Biochemist: The target is a Flavobacteriaceae methyltransferase: MSTVCTPPFVYDLITKCFYDKANYPGYKTIIDYKAALLKNNNLIQVIDLGAGSQVMKQKERSISKMAKNAGSTNKRAKLLYRLSNYFKPENSLELGTSLGIATAALHLGNPQASITTIEGCPNISAFSKSNFEVFKLKKLRLLQVILMMKLNNLKPIVTI

The starting minibinder is: MRRKRAIVIDPDGEIHVATAEALNRGLDEFIENAPPEIRRASEEFKRGPDGNIILYLLAEYNPELREAARALARRIVELAREEES

Here is the predicted structure of the unmutated complex.
Amino acid sequence: MSTVCTPPFVYDLITKCFYDKANYPGYKTIIDYKAALLKNNNLIQVIDLGAGSQVMKQKERSISKMAKNAGSTNKRAKLLYRLSNYFKPENSLELGTSLGIATAALHLGNPQASITTIEGCPNISAFSKSNFEVFKLKKLRLLQVILMMKLNNLKPIVTI
Amino acid sequence: MRRKRAIVIDPDGEIHVATAEALNRGLDEFIENAPPEIRRASEEFKRGPDGNIILYLLAEYNPELREAARALARRIVELAREEES
């Protein structure tokens, strides 16, 4: 048995976190956060520098379509809330803020702790920062950093 | 919650349990050449090798970033497994 995943630890995680049936008040805020995104038909210019790309790419995307296609489902966001509430981490790190659904869920589950979230696209970063303020989410540190350098340090994921 | 663990949520939504040490080592590899602000944030995020803090690592929708995040998650799990051998 893994020293990390002992039977008592796994049993408690499953029974007290994964299958926790409580209806936390913060769930409403998560649902409202995503619902607002799904109704936002504004277009945003997504700036992307992929690991294998030497050229900055821009692609126009609808916020509502981004939230529908790439955003966390309400079920997954509620699970993130419960994980944050269960573990009560002093610090959390998120790579890829995107529209901030997961960020909001992690925050609302443990609002006293700091979250650092990193977003490479300046336009997405600015939008999500504004959206956090609209929903009055505090103690979120959003860093806008182009991540191309980090991807150069990893072995290529793509093989022939 | 009473154990020193690192929780890693990968881009596919799978939850992996590792150690704070394995997470810190994987992050060190991932950010080796990152800008100073990222390295500073990572240092504030990391705790000692005995893992006093449970950490979350999430990935975003960007396909290239998702692949890098998958690799990071796999690497952290690999490092945790090596600790058990």
């Amino acid at each position: 048995m893994s020293t990390v995943c002992t039977p008592p630890f796994v049993y408690d995680l499953i029974t007290k976190c994964f299958y926790d049936k409580a209806n936390y008040p913060g769930y409403k805020t998560i649902i409202d956060y995503k619902a607002a995104l799904l109704k936002n038909n504004n277009l945003i210019q997504v700036i992307d520098l992929g690991a294998g790309s030497q050229v900055m790419k821009q692609k126009e995307r609808s916020i509502s379509k981004m939230a529908k296609n790439a955003g966390s489902t309400n079920k997954r966001a509620k699970l993130l809330y419960r994980l944050s509430n269960y573990f009560k981490p002093e610090n959390s790190l998120e790579l890829g803020t995107s529209l901030g659904i997961a960020t909001a869920a992690l925050h609302l589950g443990n609002p006293q702790a700091s979250i650092t979230t990193i977003e490479g696209c300046p336009n997405i970063s600015a939008f999500s920062k504004s959206n956090f303020e609209v929903f009055k989410l505090k103690k979120l540190r959003l860093l806008q950093v182009i991540l191309m350098m980090k991807l150069n340090n990893l072995k290529p994921i793509v093989t022939i | 919650m009473r154990r020193k663990r690192a929780i890693v949520i990968d881009p596919d939504g799978e939850i992996h349990v590792a150690t704070a040490e394995a997470l810190n080592r994987g992050l060190d590899e991932f950010i080796e050449n990152a800008p100073p602000e990222i390295r500073r944030a990572s240092e504030e995020f990391k705790r000692g090798p005995d893992g006093n803090i449970i950490l979350y690592l999430l990935a975003e929708y960007n396909p290239e970033l998702r692949e890098a995040a998958r690799a990071l998650a796999r690497r952290i799990v690999e490092l945790a497994r090596e600790e058990e051998s």

Structural biologist: All structures and binding effects here are predictions, not experimental findings.

Biochemist: The first mutant has lysine in place of strand residue Arg5, leucine in place of Phe30 and valine in place of Ala71, both helical. Arg5 touches target Val4 and Phe9, Phe30 target Leu95 and Leu154, and Ala71 target Ile157. Does it bind more or less avidly than our reference, the starting design?

Structural biologist: Less avidly, the predictions say. The binder shifts, Lys5 lacks the hydrogen bond to target Val4, and Leu30 and Val71 meet target Leu151. Losing the original contacts may be the cost.

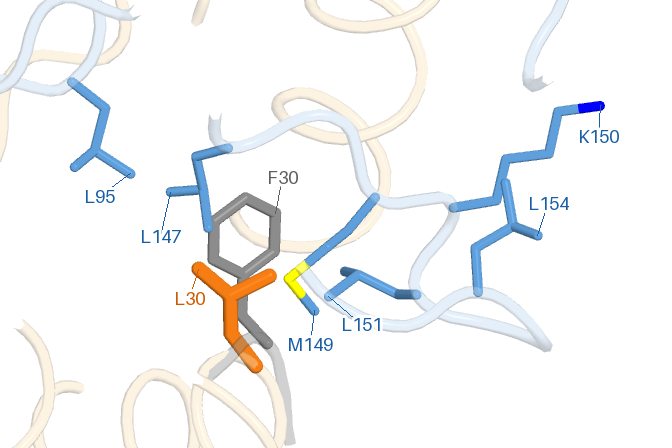
Leucine (orange) in place of Phe30 (gray), with target Leu95, Leu151 and Leu154 in blue. In every panel, a dashed line is a polar contact in that particular model; the text counts only contacts that most of the models share.

Biochemist: Strand residue Leu57 rests against target Leu95, and loop residue Leu58 pairs with that residue's backbone. What does histidine in place of each do to affinity?

Structural biologist: Nothing meaningful; predicted affinity holds steady, so the reference stays. Both histidines hydrogen-bond to target Leu95's backbone, and His58 also to target Ala70's, perhaps offsetting lost hydrophobic contact.

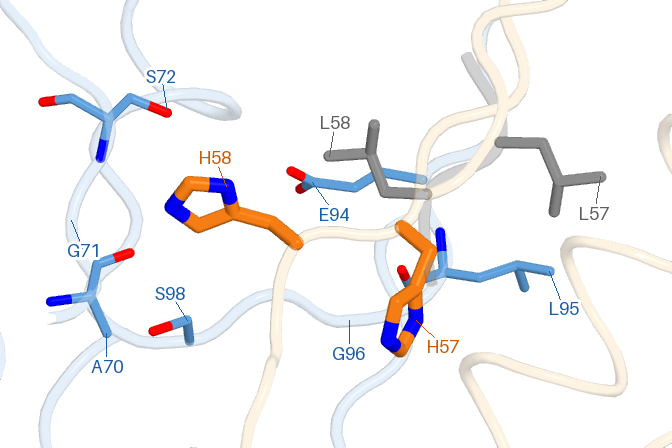
Histidines in place of Leu57 and Leu58, with target Ala70 and Leu95.

Biochemist: Strand residue Leu55 has no stable partner, while Glu84, in the tail, hydrogen-bonds to target Ser2 and Thr3. True or false: glutamate in place of Leu55 and threonine in place of Glu84 would favor binding.

Structural biologist: False; predicted binding is far weaker. No reliable bound arrangement emerges, so contacts cannot explain it. Possibly position 55 tolerates charge poorly.

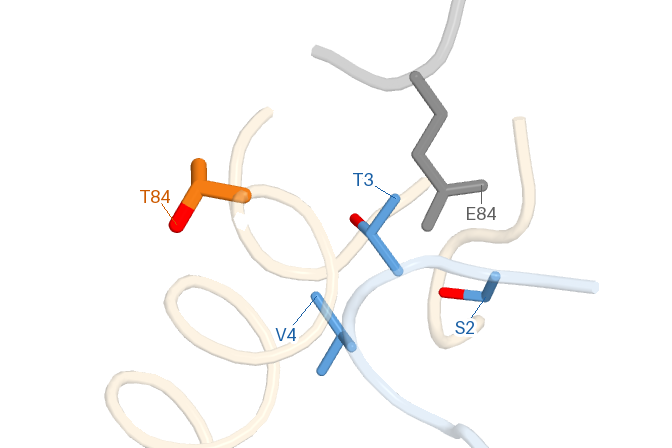
Threonine in place of Glu84, overlaid on the reference pose, with target Ser2 and Thr3.

Biochemist: Given those same contacts, does glutamate in place of Leu57, with arginine in place of Glu84, leave binding intact?

Structural biologist: No, it impairs modelled binding. Arg84 loses the tail's hydrogen bonds. Glu57 still lies against target Leu95, where a charge probably suits the hydrocarbon poorly.

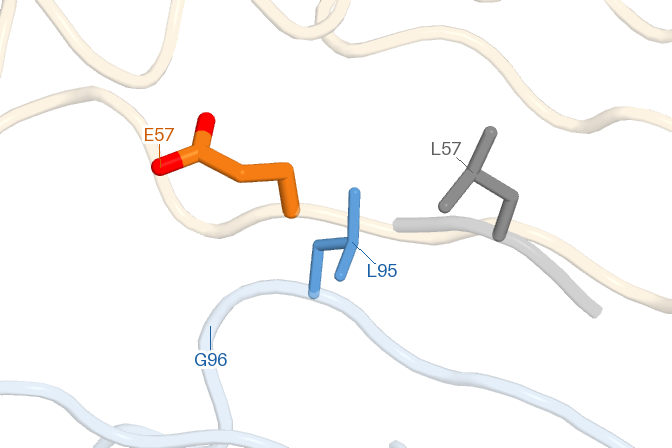
Glutamate in place of Leu57, with target Leu95 and Gly96.

Biochemist: Take isoleucine in place of the unengaged Leu55 and lysine in place of Leu58, the backbone partner of target Leu95. Does this mutant bind more or less avidly?

Structural biologist: More avidly, by prediction, and it becomes the reference. The binder shifts, Ile55 meets target Leu93, and Lys58 keeps the backbone bond while forming a salt bridge with target Glu94. Both the hydrophobic match and the charge pairing plausibly help.

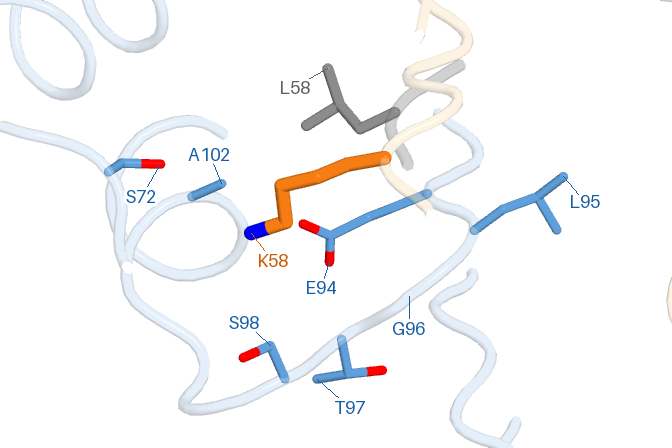
Lysine in place of Leu58, with target Glu94 and Leu95.

Biochemist: Now strand residue Ile15 touches target Phe18, Phe30 touches target Ile157, and loop residue Asp50 grazes target Glu90. What do arginine in place of Ile15, tyrosine in place of Phe30 and glutamate in place of Asp50 do to affinity?

Structural biologist: They lower computed affinity sharply. Arg15 lies against target Phe18 and Leu79, Tyr30 meets target Leu154, and Glu50 has no lasting contact. Charge on a greasy patch may hurt, as may binder Asn52 losing its hydrogen bonds.

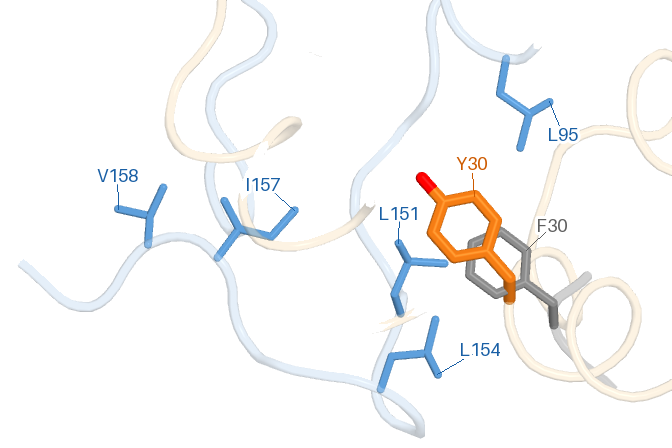
Tyrosine in place of Phe30, with target Leu154 and Ile157.

Biochemist: Leu57 touches target Leu95, and helical Glu64 hydrogen-bonds to target Gly52. True or false: isoleucine in place of Leu57 and leucine in place of Glu64 would favor binding.

Structural biologist: False; they are expected to disfavor it. Ile57 keeps its partner, while Leu64 trades the hydrogen bond for contact with target Ala51. Binder Gly13 also loses its bond to target Arg76, but the cause remains unclear.

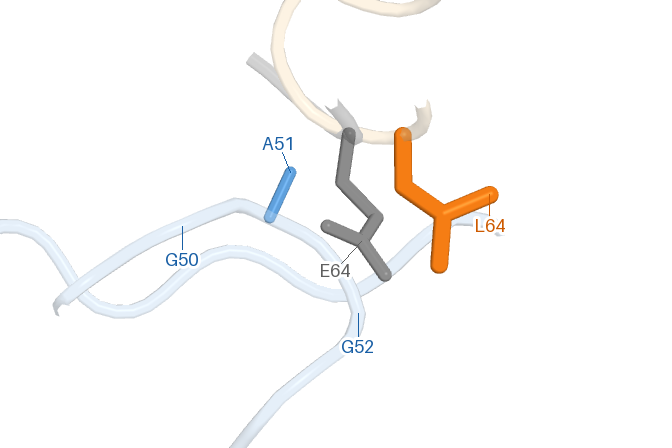
Leucine in place of Glu64, with target Ala51 and Gly52.

Biochemist: Consider arginine in place of Ile7, tyrosine in place of Phe30 and valine in place of Ile54. Phe30 touches target Ile157. On the strands, Ile7 touches target Phe87, while Ile54 contacts target Leu83, Ser84 and Pro89 and pairs with target Asn91 and Leu93. Is binding left intact?

Structural biologist: No, predicted binding suffers badly. Arg7 stays by target Phe87 and Tyr30 moves to target Met149, but Val54 only brushes target Leu93. The lost strand pairing probably matters, whichever change triggers it.

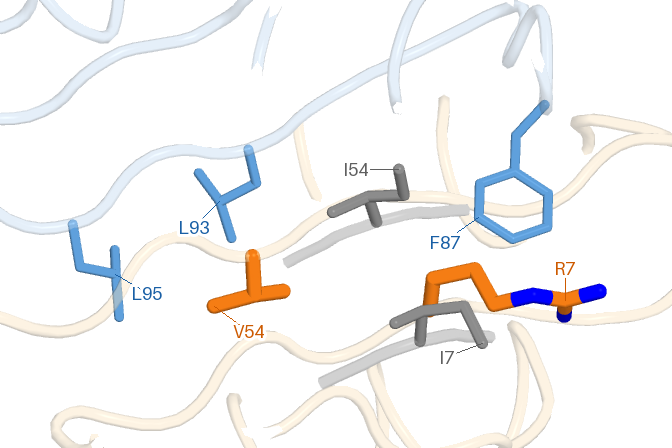
Valine in place of Ile54 and arginine in place of Ile7, with target Phe87 and Leu93.

Biochemist: Strand residue Ile53 grazes target Pro89 and Asn91, and loop residue Tyr61 touches target Arg61, Met66 and Ala70. With methionine in place of Ile53 and phenylalanine in place of Tyr61, is binding more or less avid?

Structural biologist: More avid in the model, and both changes join the reference. Met53 makes only glancing contacts and Phe61 keeps just target Ala70, which hardly explains the gain. It may be indirect: binder Ile54 now reaches target Phe87.

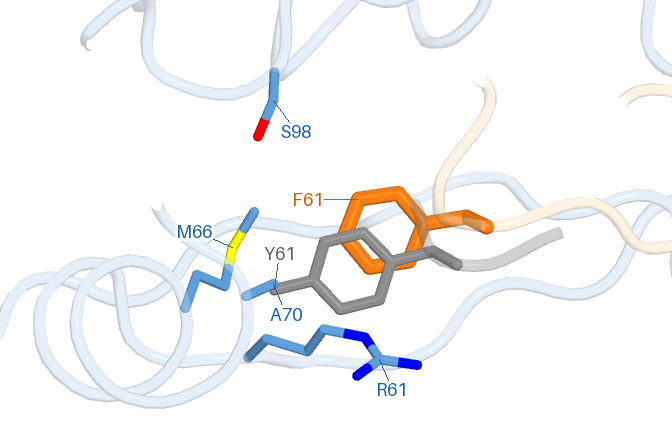
Phenylalanine in place of Tyr61, with target Arg61, Met66 and Ala70.

Biochemist: Strand residue His16 has no regular partner; loop residue Asn52 touches target Phe87 and pairs with target Glu90's backbone. What do phenylalanine in place of His16 and aspartate in place of Asn52 do to affinity?

Structural biologist: They lower predicted affinity. Phe16 stays unengaged, and Asp52 keeps target Phe87 but loses the backbone bond as the binder shifts, which may loosen the loop's hold.

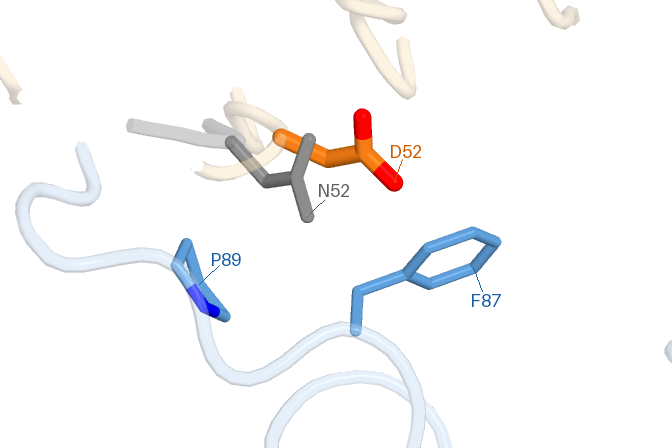
Aspartate in place of Asn52, with target Phe87 and Pro89.

Biochemist: Strand residue Ala6 grazes target Phe87, Lys58 bonds to target Glu94 through Thr97, and helical Arg75 touches target Ile157. True or false: leucine in place of Ala6, aspartate in place of Lys58 and lysine in place of Arg75 would favor binding.

Structural biologist: False; they strongly disfavor computed binding. Leu6 and Lys75 make no lasting contact, and Asp58 keeps only the backbone bond to target Leu95. Repulsion from target Glu94 probably replaces the salt bridge.

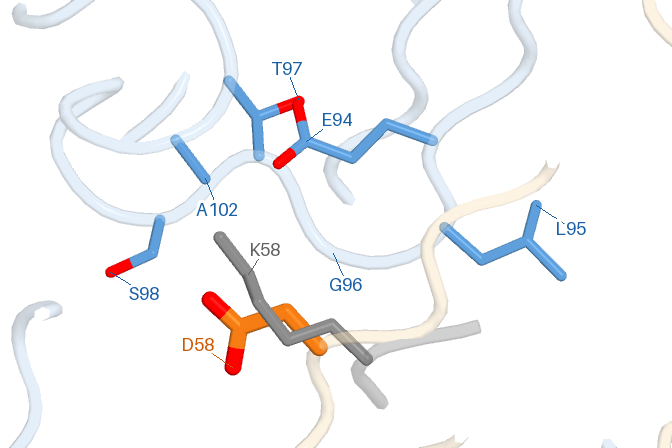
Aspartate in place of Lys58, with target Glu94, Gly96 and Thr97.

Biochemist: Strand residue Tyr56 touches target Leu80, Glu94 and Ala102, and Glu64 bonds to target Gly52. Does leucine in place of Tyr56, with glycine in place of Glu64, leave binding intact?

Structural biologist: Yes, predicted binding is essentially untouched, and the reference stays. Leu56 preserves backbone pairing with target Leu93 and Leu95 and reaches target Leu106, while Gly64 skims the surface. Neither the ring nor the glutamate appears essential.

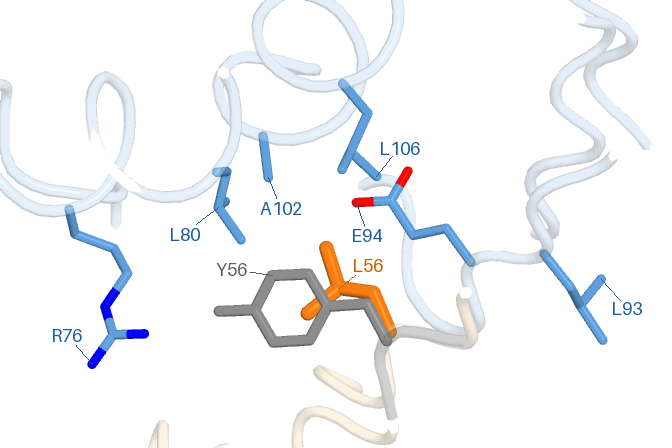
Leucine in place of Tyr56, with target Leu80, Glu94 and Leu106.

Biochemist: Asn52 pairs with target Glu90, and Lys58 bridges to target Glu94. With valine in place of Asn52 and tyrosine in place of Lys58, is binding more or less avid?

Structural biologist: Less avid, by prediction. Val52 touches target Phe87 without the backbone bond, and Tyr58 leans on target Ser98 without the salt bridge. Packing apparently cannot replace those polar links.

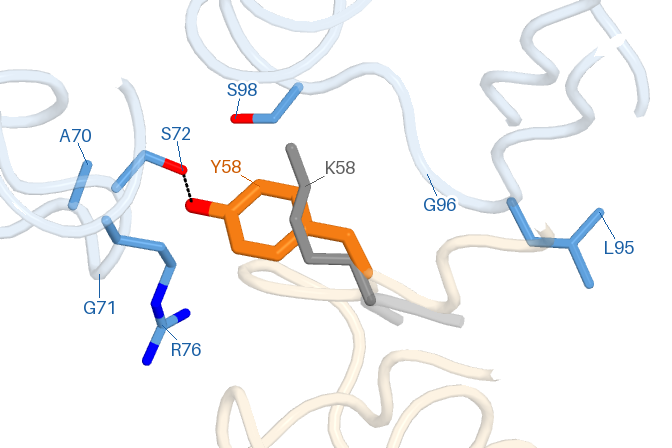
Tyrosine in place of Lys58, with target Leu95 and Ser98.

Biochemist: Helical Asn33 grazes target Asn153 and Lys155, while Asn52 and Ile54 touch target Phe87 and pair with the target's backbone. What do alanine in place of Asn33, arginine in place of Asn52 and histidine in place of Ile54 do to affinity?

Structural biologist: Modelled affinity falls steeply. Ala33 and His54 have no stable partners, and Arg52 merely brushes target Arg141. This end of the pairing seems to peel away, perhaps because histidine fits isoleucine's hydrophobic site poorly.

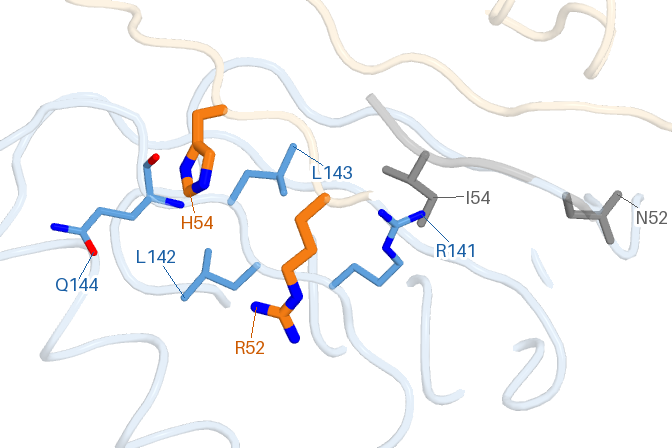
Histidine in place of Ile54 and arginine in place of Asn52, with target Arg141 and Leu143.

Biochemist: In the helices, Leu27 touches target Leu93 and Glu44 forms a salt bridge with target Arg141; Tyr56 touches target Leu80, Glu94 and Ala102. True or false: phenylalanine in place of both Leu27 and Tyr56, with methionine in place of Glu44, would favor binding.

Structural biologist: False; weaker binding is predicted. Phe27 keeps its partner, Phe56 loses target Leu80, and Met44 touches target Arg141 without pairing charges. The missing salt bridge may contribute, though nothing isolates it.

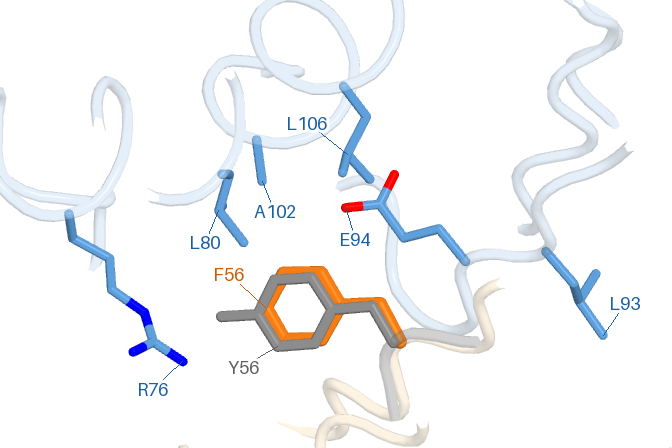
Phenylalanine in place of Tyr56, with target Leu80, Glu94 and Ala102.

Biochemist: His16 and helical Ser42 lack stable partners, and loop residue Gly48 grazes target Asn91. Do phenylalanine in place of His16, isoleucine in place of Ser42 and leucine in place of Gly48 leave binding intact?

Structural biologist: Yes, and predicted binding improves, so all three are kept. Leu48 settles against target Asn91, which also hydrogen-bonds to binder Pro49's backbone. Ile42 brushes target Ile118, and Phe16 remains unengaged. The larger side chains at 42 and 48 plausibly fill out the interface's edge.

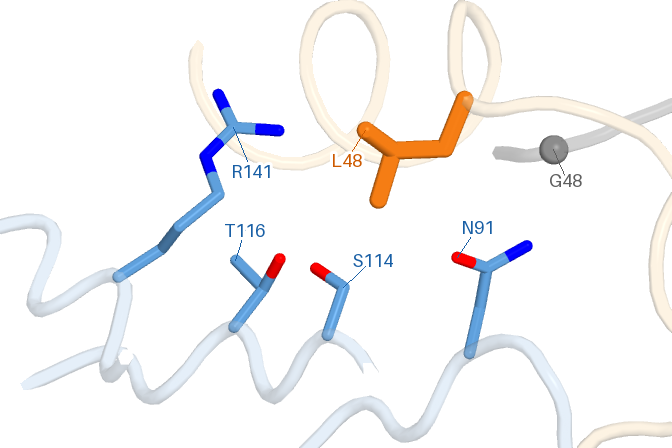
Leucine in place of Gly48, with target Asn91, Ser114 and Thr116.

Biochemist: Which design is best overall?

Structural biologist: That mutant, predicted to bind far better than the start. It carries Phe16, Ile42, Leu48, Met53, Ile55, Lys58 and Phe61: MRRKRAIVIDPDGEIFVATAEALNRGLDEFIENAPPEIRRAIEEFKRLPDGNMIIYLKAEFNPELREAARALARRIVELAREEES

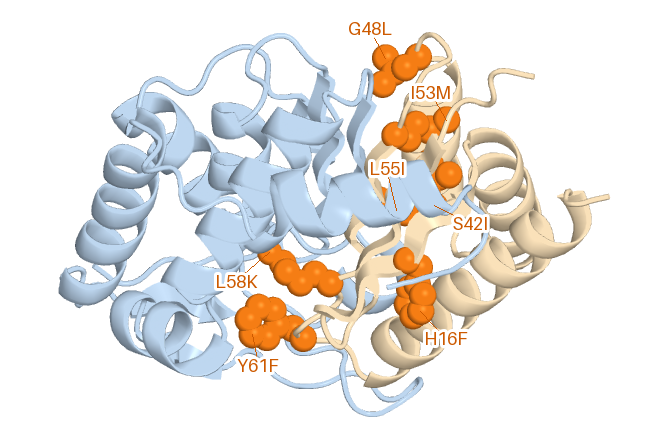
The final complex, with the target pale blue, the binder pale orange and changed side chains as orange spheres.

Biochemist: So what does this target want from a binder?

Structural biologist: The predictions favor binder residues 52 to 59 pairing, backbone to backbone, along target Glu90 to Leu95. They favor asparagine at 52, isoleucine at 54 against target Leu83, Phe87 and Pro89, hydrophobic side chains at 55 to 57, and a positive lysine at 58 beside target Glu94. Around that strand, nonpolar binder residues add cover: Ile7 on target Phe87, Ile15 on target Phe18, Leu27 and Phe45 on target Leu93, Leu48 on target Asn91, and Phe61 on target Ala70.

Positions 56 and 57 allow some variation. The predictions argue against replacing Asn52, Ile54 or Lys58, especially with an acid at 58, and against charges at 7, 15, 55 or 57. Since the changes come in groups, each single-position preference remains an inference.